Antibody mutations at the surface of a glutaredoxin-like protein

A phenylalanine lying between two cysteines, near the start of a helix, marked the site on this target, a glutaredoxin-like protein from Actinomycetes. Around it lay prolines, arginines, a tryptophan and an acidic loop. All structures and outcomes described here were predicted by computation, and none was measured.

Target sequence: MADSQASTSPQSSDRQAIEVYWRPGCPFCRRLMRALRGSGLTLREVNIWEDAEAAARVRSVADGNETVPTVFIGDRALVNPSSRQVFAAIGHQPPPRLWDRLRGR

Starting antibody Fv: VH: QVQLVQSGAEVKKPGSSVKVSCKASGGTFNNYIMSWVRQAPGQGLEWMGSIAHSYGDANYAQKFQGRVTITADESTSTAYMELSSLRSEDTAVYYCAREPSNGLKHWGQGTLVTVSS VL: DIQMTQSPSSVSASVGDRVTITCRASQGIKRALNWYQQKPGKAPKLLIYASSNLQSGVPSRFSGSGSGTDFTLTISSLQPEDFATYYCQQSFNLWTFGQGTKVEIK

Modelled complex:
Amino acid sequence: MADSQASTSPQSSDRQAIEVYWRPGCPFCRRLMRALRGSGLTLREVNIWEDAEAAARVRSVADGNETVPTVFIGDRALVNPSSRQVFAAIGHQPPPRLWDRLRGR
Amino acid sequence: QVQLVQSGAEVKKPGSSVKVSCKASGGTFNNYIMSWVRQAPGQGLEWMGSIAHSYGDANYAQKFQGRVTITADESTSTAYMELSSLRSEDTAVYYCAREPSNGLKHWGQGTLVTVSS
Amino acid sequence: DIQMTQSPSSVSASVGDRVTITCRASQGIKRALNWYQQKPGKAPKLLIYASSNLQSGVPSRFSGSGSGTDFTLTISSLQPEDFATYYCQQSFNLWTFGQGTKVEIK
């Protein structure tokens, strides 16, 4: 009988909710979210212009500024991170960039 | 706390290029976008382009597309703006300015570039 | 490109006056509008971001309002140190500055 407990490691990574705080018209938000989605990650995307508590949460970690994109992994905050920095923070190995180019436009 | 120090004034001939540097101190490099803004004598502010991180994610104003290249070196906390095919109309003070996407909070001191024949 | 039009081009006002500067976008930009102050020979200083948020360290006599295409910067009681040129800037699609409004104290 296979031990299904050996396969519960994916459930621990599912508890690392990845929240991307963004605003309309932010080109760096769009680039980051595209890169994170292209890696197969599931994101909770929060528009801070439609959520005053979300805007306040960003200000609490960005020196009082509404800096976006800001990524939360649980209580850990990454202010204006690259996708590489997000991957490093969660221990994720993204697909190679060459593979992404070969998939085309 | 963040300070942006730009390279010194330059005098250039038409048709040449200029490369202005902007060194940042203070803050963390993962929470900034570096923008370049110029101001001709007696004129208003004009955005040229912006870069997020050194991996080449730059955006340019259409007016400067093809003439401007913005780069950054995270290891030295330095951004660069290079403007080619200079004309007399490019005489201006060139500023670097830093803040994530909702306002330019920190500004360099400006670099005067004079283009004269 | 989104064009930003400021009015007036200049204003001459007395200390204590209420000064209003408007900025209009050529298309909707939601709240993606910033205001800057620039004094002669100095780099610009951020006053207001995202239409109405006062930047830290900026006096409370400065306020911003608006959404969509029409935006206003208000100085409720003009002080001698408020002599400067004021710029709006959209950050909705790339970045574009208005042409500026010069405020002179008389």

Numbering is sequential along each chain. Binder residues carry HC or LC for the heavy or light chain, and unprefixed residues belong to the target. Initially, HC Ile33, HC Ala52 and LC Trp95 surrounded that phenylalanine, Phe28. Each design was made from, and compared with, the best so far, called the parent.

The first design, HC Asn30→Arg, changed a CDR-H1 residue that had no lasting contact with the target. Predicted binding was essentially unchanged. The arginine found no partner either, which probably explains the indifference.

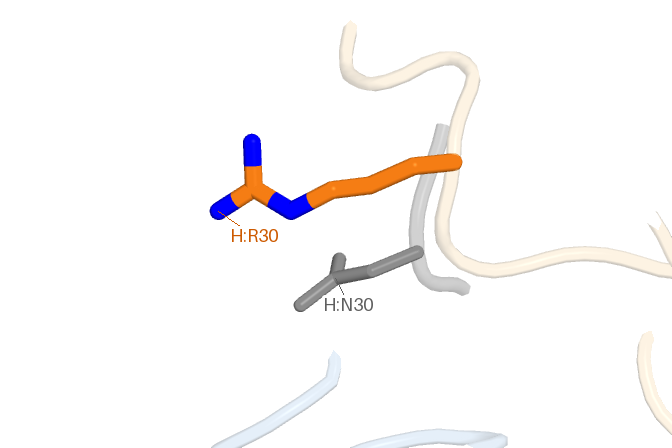
HC Asn30→Arg, with the old binder overlaid on the new pose and no target residue near enough to draw; close-ups show old side chains gray, new ones orange and target residues blue. Dashes in these pictures mark polar contacts in a single prediction; the text counts only contacts that most of the models share.

HC Phe29→Leu, HC Asn30→Ile, HC Ser101→Ile and LC Phe92→Ser came together. Only LC Phe92 had engaged the target, resting on Pro24 and Gly25. The design was predicted to bind more weakly. It could not be placed reliably, so its contacts were unknown, and losing the LC ring is only a possible cause.

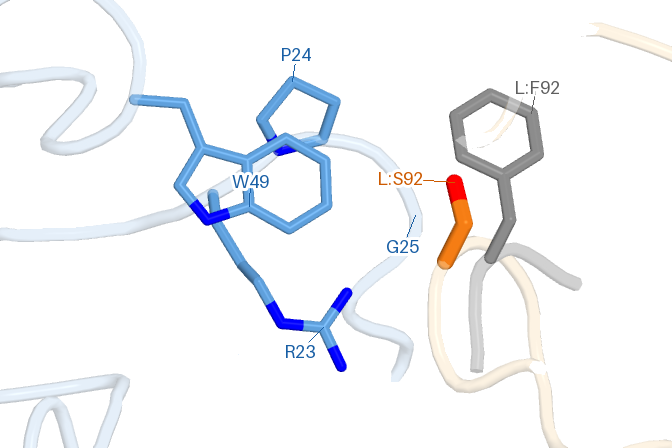
LC Phe92→Ser with target Arg23, Pro24, Gly25 and Trp49.

HC Asn30→Arg was then paired with HC Asp57→Glu in CDR-H2, where the aspartate had formed a salt bridge to Arg31. The modelled interface was about as good as before. Glutamate preserved the bridge and HC Arg30 stayed free, suggesting that the longer acid was simply tolerated.

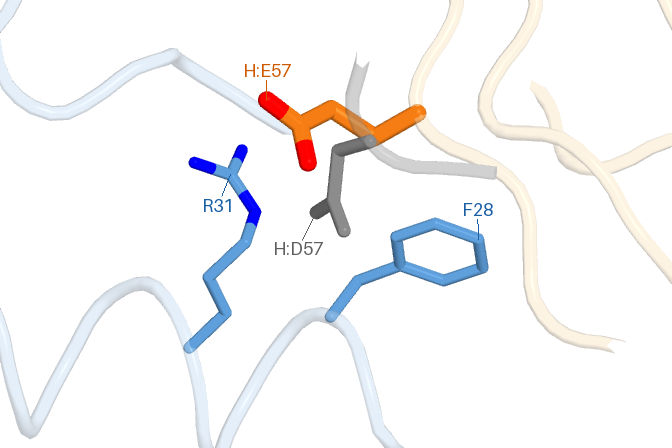
HC Asp57→Glu beside target Phe28 and Arg31.

LC Arg31→Lys exchanged a CDR-L1 residue that grazed Trp49. Predicted binding held level. Lysine grazed the same ring, as one might expect of a conservative swap. Elsewhere, a new backbone hydrogen bond from HC Asn31 to Asn80 and packing of HC Tyr55 against Phe28 brought no evident benefit.

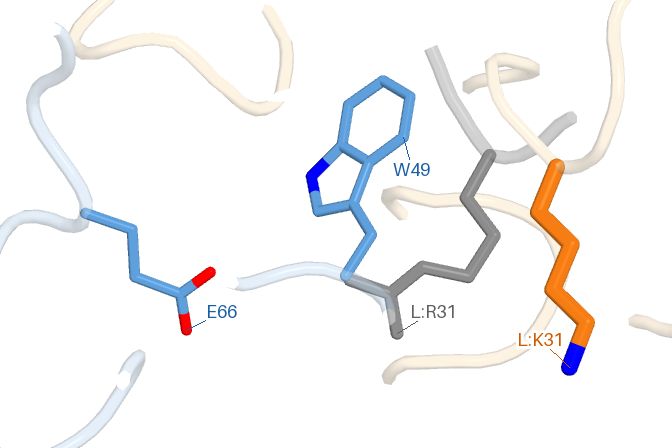
LC Arg31→Lys near target Trp49 and Glu66.

The next design combined HC Tyr55→Ser in CDR-H2 with HC Pro100→Phe in CDR-H3. The tyrosine had leaned on Arg31 and Ser82, while the proline hardly reached Thr67. The modelled interface improved greatly, and this design became the parent. In a shifted pose, HC Phe100 lay against Gly64 and Asn65, and HC Ser55 retained Ser82. HC Thr28 and HC Asn31 gained hydrogen bonds to Asp63, and HC Ser54 met Asn80. Glycine leaves the backbone accessible to a flat ring, and the smaller serine may have let the heavy chain settle, but neither mutation was tested alone.

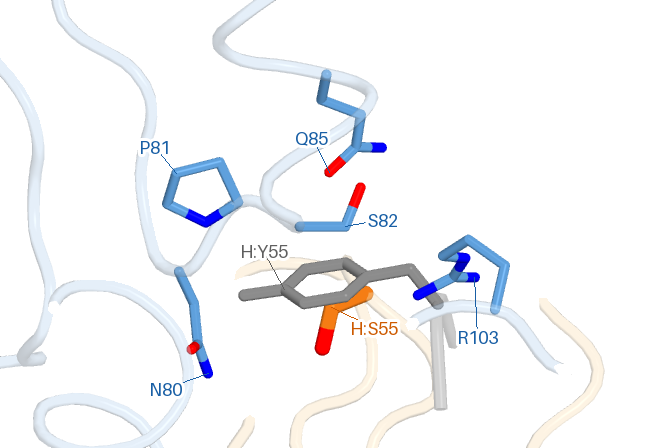
HC Tyr55→Ser, with the old binder overlaid on the new pose, near target Asn80, Pro81, Ser82 and Gln85.

HC Ser50→Ile, HC Ala52→Arg, HC Asn59→Arg and LC Trp95→Tyr altered residues around Pro27 and Phe28, of which HC Asn59 also hydrogen-bonded to Arg31. The set was predicted to impair binding. HC Ile50 and HC Arg52 both contacted Phe28, but the pose moved, the bonds to Asp63 disappeared and LC Tyr95 only skimmed the target. HC Arg59 also approached Arg31, so repulsion may have added to those losses.

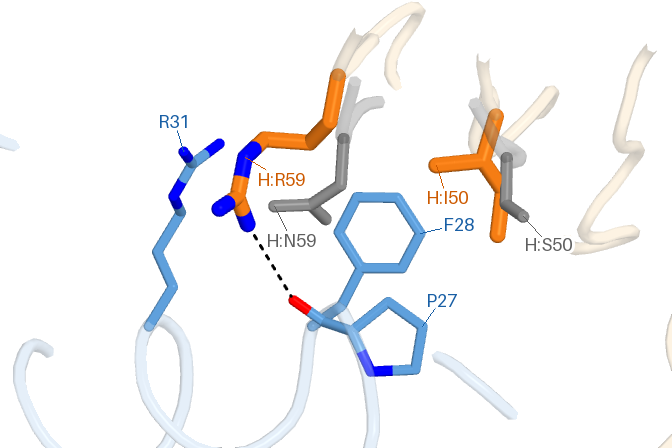
HC Asn59→Arg and HC Ser50→Ile with target Pro27, Phe28 and Arg31.

HC Asn30→Asp changed a residue that by now brushed Val79. This design was predicted to bind far more weakly. The aspartate lightly touched Val79 and Asn80, and HC Ser54 lost its packing on Asn80. Negative charge may be unwelcome in a loop facing Asp63, but the contacts do not explain so large an effect.

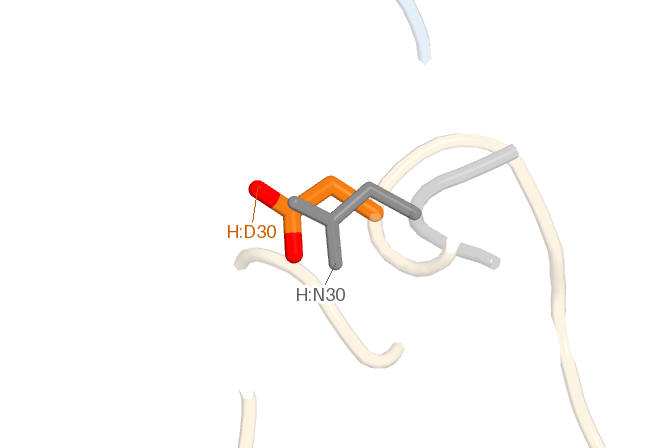
HC Asn30→Asp, with no target residue near enough to draw.

HC Asn31→His, HC Glu99→Leu, HC Phe100→Thr and LC Phe92→Met followed. The asparagine had contacted Asp63 and Val79, the glutamate had paired with Arg23, and the rings had met Gly64–Asn65 and Pro24–Gly25, respectively. The modelled interface deteriorated. Histidine kept the asparagine's contacts, but leucine lost the salt bridge, threonine reached only Asn65, and methionine made little contact. CDR-L3 also lost its packing on Pro27. The cost may well have been shared.

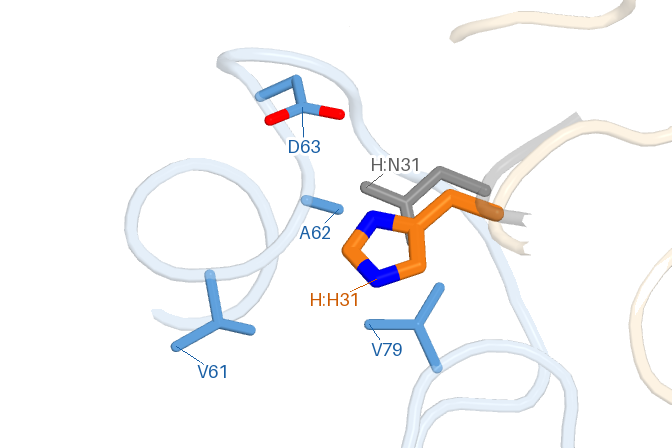
HC Asn31→His with target Val61, Ala62, Asp63 and Val79.

HC His53→Tyr and HC Ser54→Phe enlarged neighbours in CDR-H2. The histidine had just reached Asn80, while the serine hydrogen-bonded to that residue's backbone and, through its own backbone, to Gln85. The pair was predicted to impair binding. HC Tyr53 had no stable partner. HC Phe54 spread over Asn80, Pro81 and Gln85 but lost the bond to Asn80, and HC Thr28 lost its backbone bond to Asp63. Added packing apparently did not repay the polar losses.

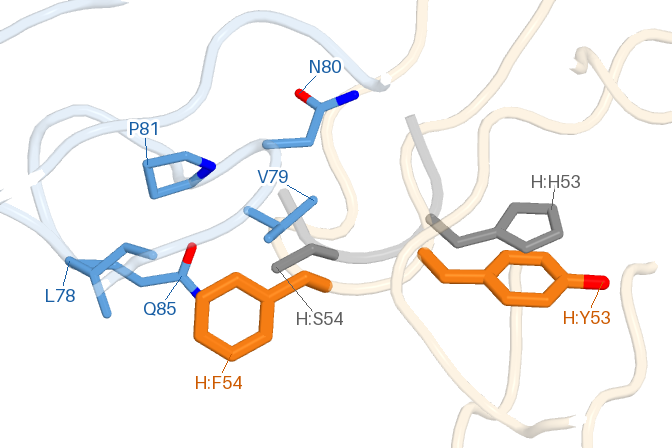
HC Ser54→Phe and HC His53→Tyr beside target Val79, Asn80, Pro81 and Gln85.

LC Phe92→Tyr added a hydroxyl to the CDR-L3 residue that sat on Pro24 and shared a backbone hydrogen bond with Gly25. The design was predicted to bind more tightly and became the parent. Tyrosine covered Pro24, Gly25 and Trp49, and its backbone bonded to Arg23. LC Lys30 took over from LC Ala32 against Trp49, LC Trp95 moved from Pro27 to Phe28, and HC Ala52 reached Asn80. The gain likely came from this broader fit, since the hydroxyl showed no bond to the target.

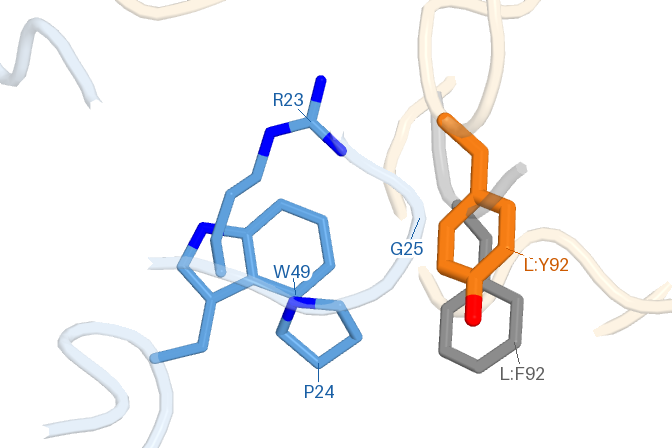
LC Phe92→Tyr among target Arg23, Pro24, Gly25 and Trp49.

Another design carried HC Ile33→Arg, HC Asp57→Phe, HC Arg98→Thr and HC Ser101→Lys. Isoleucine and aspartate had flanked Phe28, the latter also pairing with Arg31. The arginine had grazed Asn65, to which the serine's backbone bonded. The modelled interface deteriorated. HC Arg33 stayed on Phe28 and added hydrogen bonds to Asn80 and the Val68 backbone, but HC Phe57 lost the salt bridge, HC Thr98 made no steady contact, and HC Lys101 neared the target's Arg59. Charge repulsion, or partly burying an arginine beside Phe28, could have outweighed the new bonds.

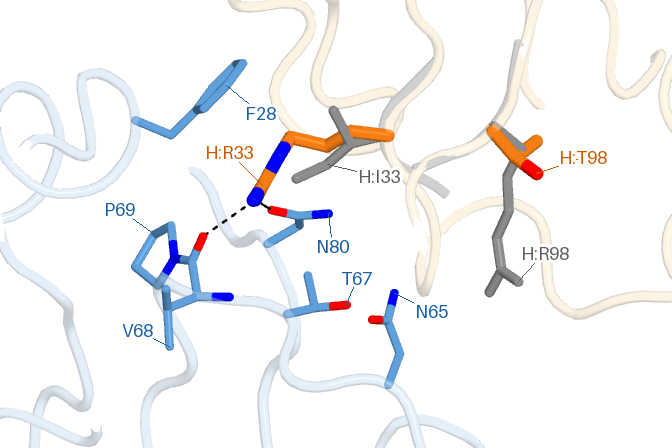
HC Ile33→Arg and HC Arg98→Thr with target Phe28, Asn65, Val68 and Asn80.

LC Ala32→Trp replaced a small residue at the edge of Trp49. It was predicted to impair binding severely. The new indole did pack against Trp49, but CDR-H3 contacts changed: HC Glu99 traded Asn65 for a salt bridge to Arg23, and HC Phe100 left Gly64. Bulk here seemingly disturbed the heavy chain's fit.

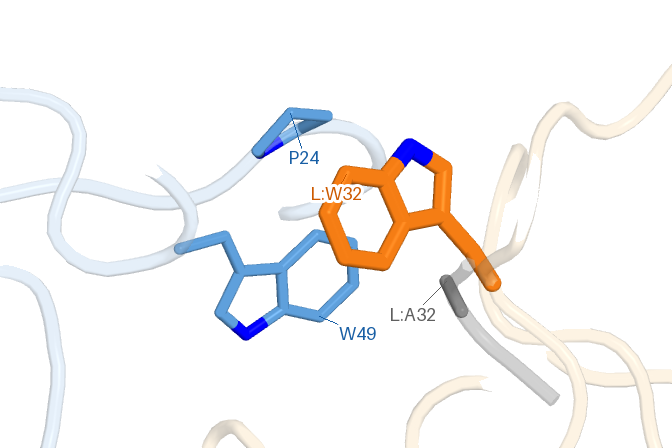
LC Ala32→Trp, with the old binder overlaid on the new pose, beside target Pro24 and Trp49.

HC Thr28→His changed a residue that hydrogen-bonded to Asp63 through both backbone and side chain. Predicted binding stayed about the same, and the parent was kept. Histidine reproduced those bonds and added some packing, so either polar side chain appeared adequate.

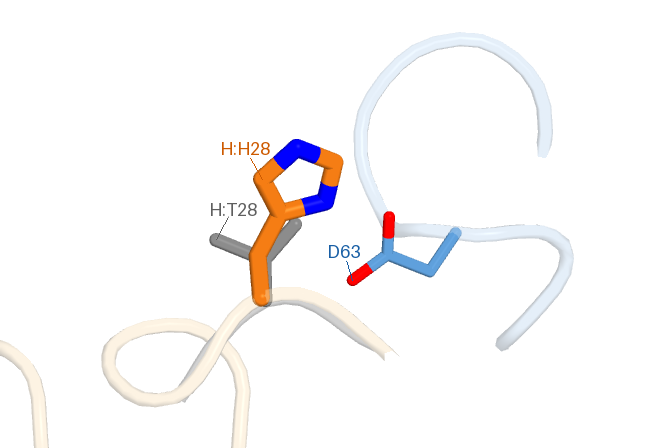
HC Thr28→His beside target Asp63.

HC Ser55→Tyr was combined with LC Lys30→Glu, LC Tyr92→Ser and LC Leu94→Asp. The serine had touched Ser82, the lysine and tyrosine had shared Pro24 and Trp49, and the leucine had rested on Pro27. The modelled interface deteriorated sharply. In an altered pose, HC Tyr55 lay on Pro81 and Ser82, HC Ser54 lost its bonds to Val79 and Gln85, and the new LC residues made little or no contact. Short polar side chains probably suited those target rings poorly, though the restored HC tyrosine may also have contributed.

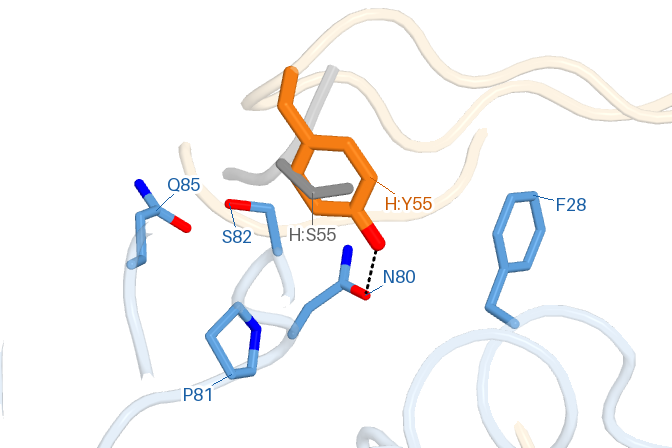
HC Ser55→Tyr with target Phe28, Asn80, Pro81, Ser82 and Gln85.

HC Asn31→Leu, HC Asp57→Gly, HC Asn102→Tyr and LC Leu94→Tyr were made together. HC Asn31 had contacted Asp63 and Val79, the aspartate Phe28 and Arg31, and the leucine Pro27, while HC Asn102 scarcely reached Arg23 and Trp49. The combination was predicted to improve binding and was kept. HC Tyr102 packed against and hydrogen-bonded to Trp49 and Glu66, HC Leu31 covered Ala62, Asp63 and Val79, and LC Tyr94 remained on Pro27. Glycine gave up the salt bridge to Arg31. The reach of HC Tyr102 is a plausible source of the gain, but no design isolated it.

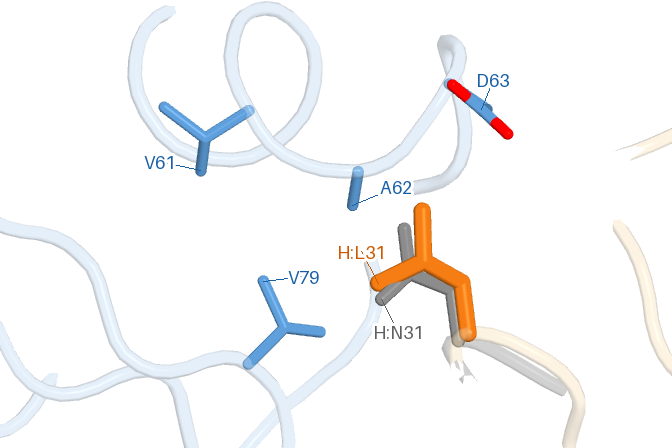
HC Asn31→Leu with target Val61, Ala62, Asp63 and Val79.

That design was the best overall, with a confidently modelled interface and much tighter predicted binding than the start. It carried HC Asn31→Leu, HC Tyr55→Ser, HC Asp57→Gly, HC Pro100→Phe, HC Asn102→Tyr, LC Phe92→Tyr and LC Leu94→Tyr.

Final sequence: VH: QVQLVQSGAEVKKPGSSVKVSCKASGGTFNLYIMSWVRQAPGQGLEWMGSIAHSSGGANYAQKFQGRVTITADESTSTAYMELSSLRSEDTAVYYCAREFSYGLKHWGQGTLVTVSS VL: DIQMTQSPSSVSASVGDRVTITCRASQGIKRALNWYQQKPGKAPKLLIYASSNLQSGVPSRFSGSGSGTDFTLTISSLQPEDFATYYCQQSYNYWTFGQGTKVEIK

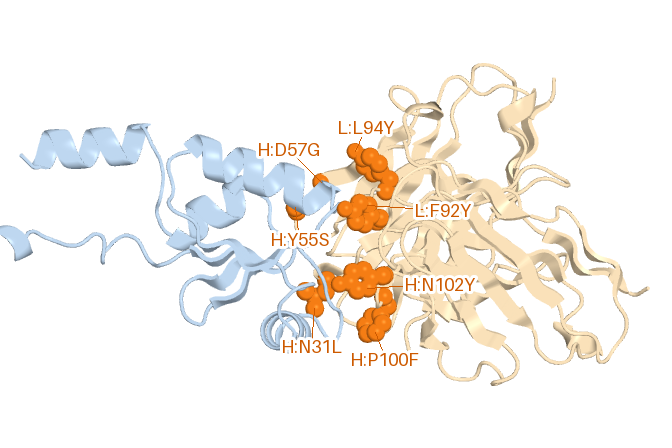
The final complex, with the target pale blue, the binder pale orange and side chains that differ from the start as orange spheres.

The predictions favored nonpolar cover for Pro27 and Phe28, supplied by HC Ile33, HC Ala52, LC Trp95 and leucine or tyrosine at LC 94. Around that core they favored aromatic rings: LC Tyr92 on Pro24, Gly25 and Trp49, HC Phe100 on Gly64 and Asn65, and HC Tyr102 on Trp49 and Glu66, although only the first was tested alone. Polar anchors completed the interface, with threonine or histidine at HC 28 for Asp63, small serines at HC 54 and HC 55 along Val79–Ser82, and neutral HC Asn59 for Arg31, whose salt bridge appeared dispensable. The predictions most clearly disfavored aspartate at HC 30 and tryptophan at LC 32. The combined designs also argued against bulk at HC 54, losing the ring at LC 92, and placing positive charge beside the target's Arg31 or Arg59.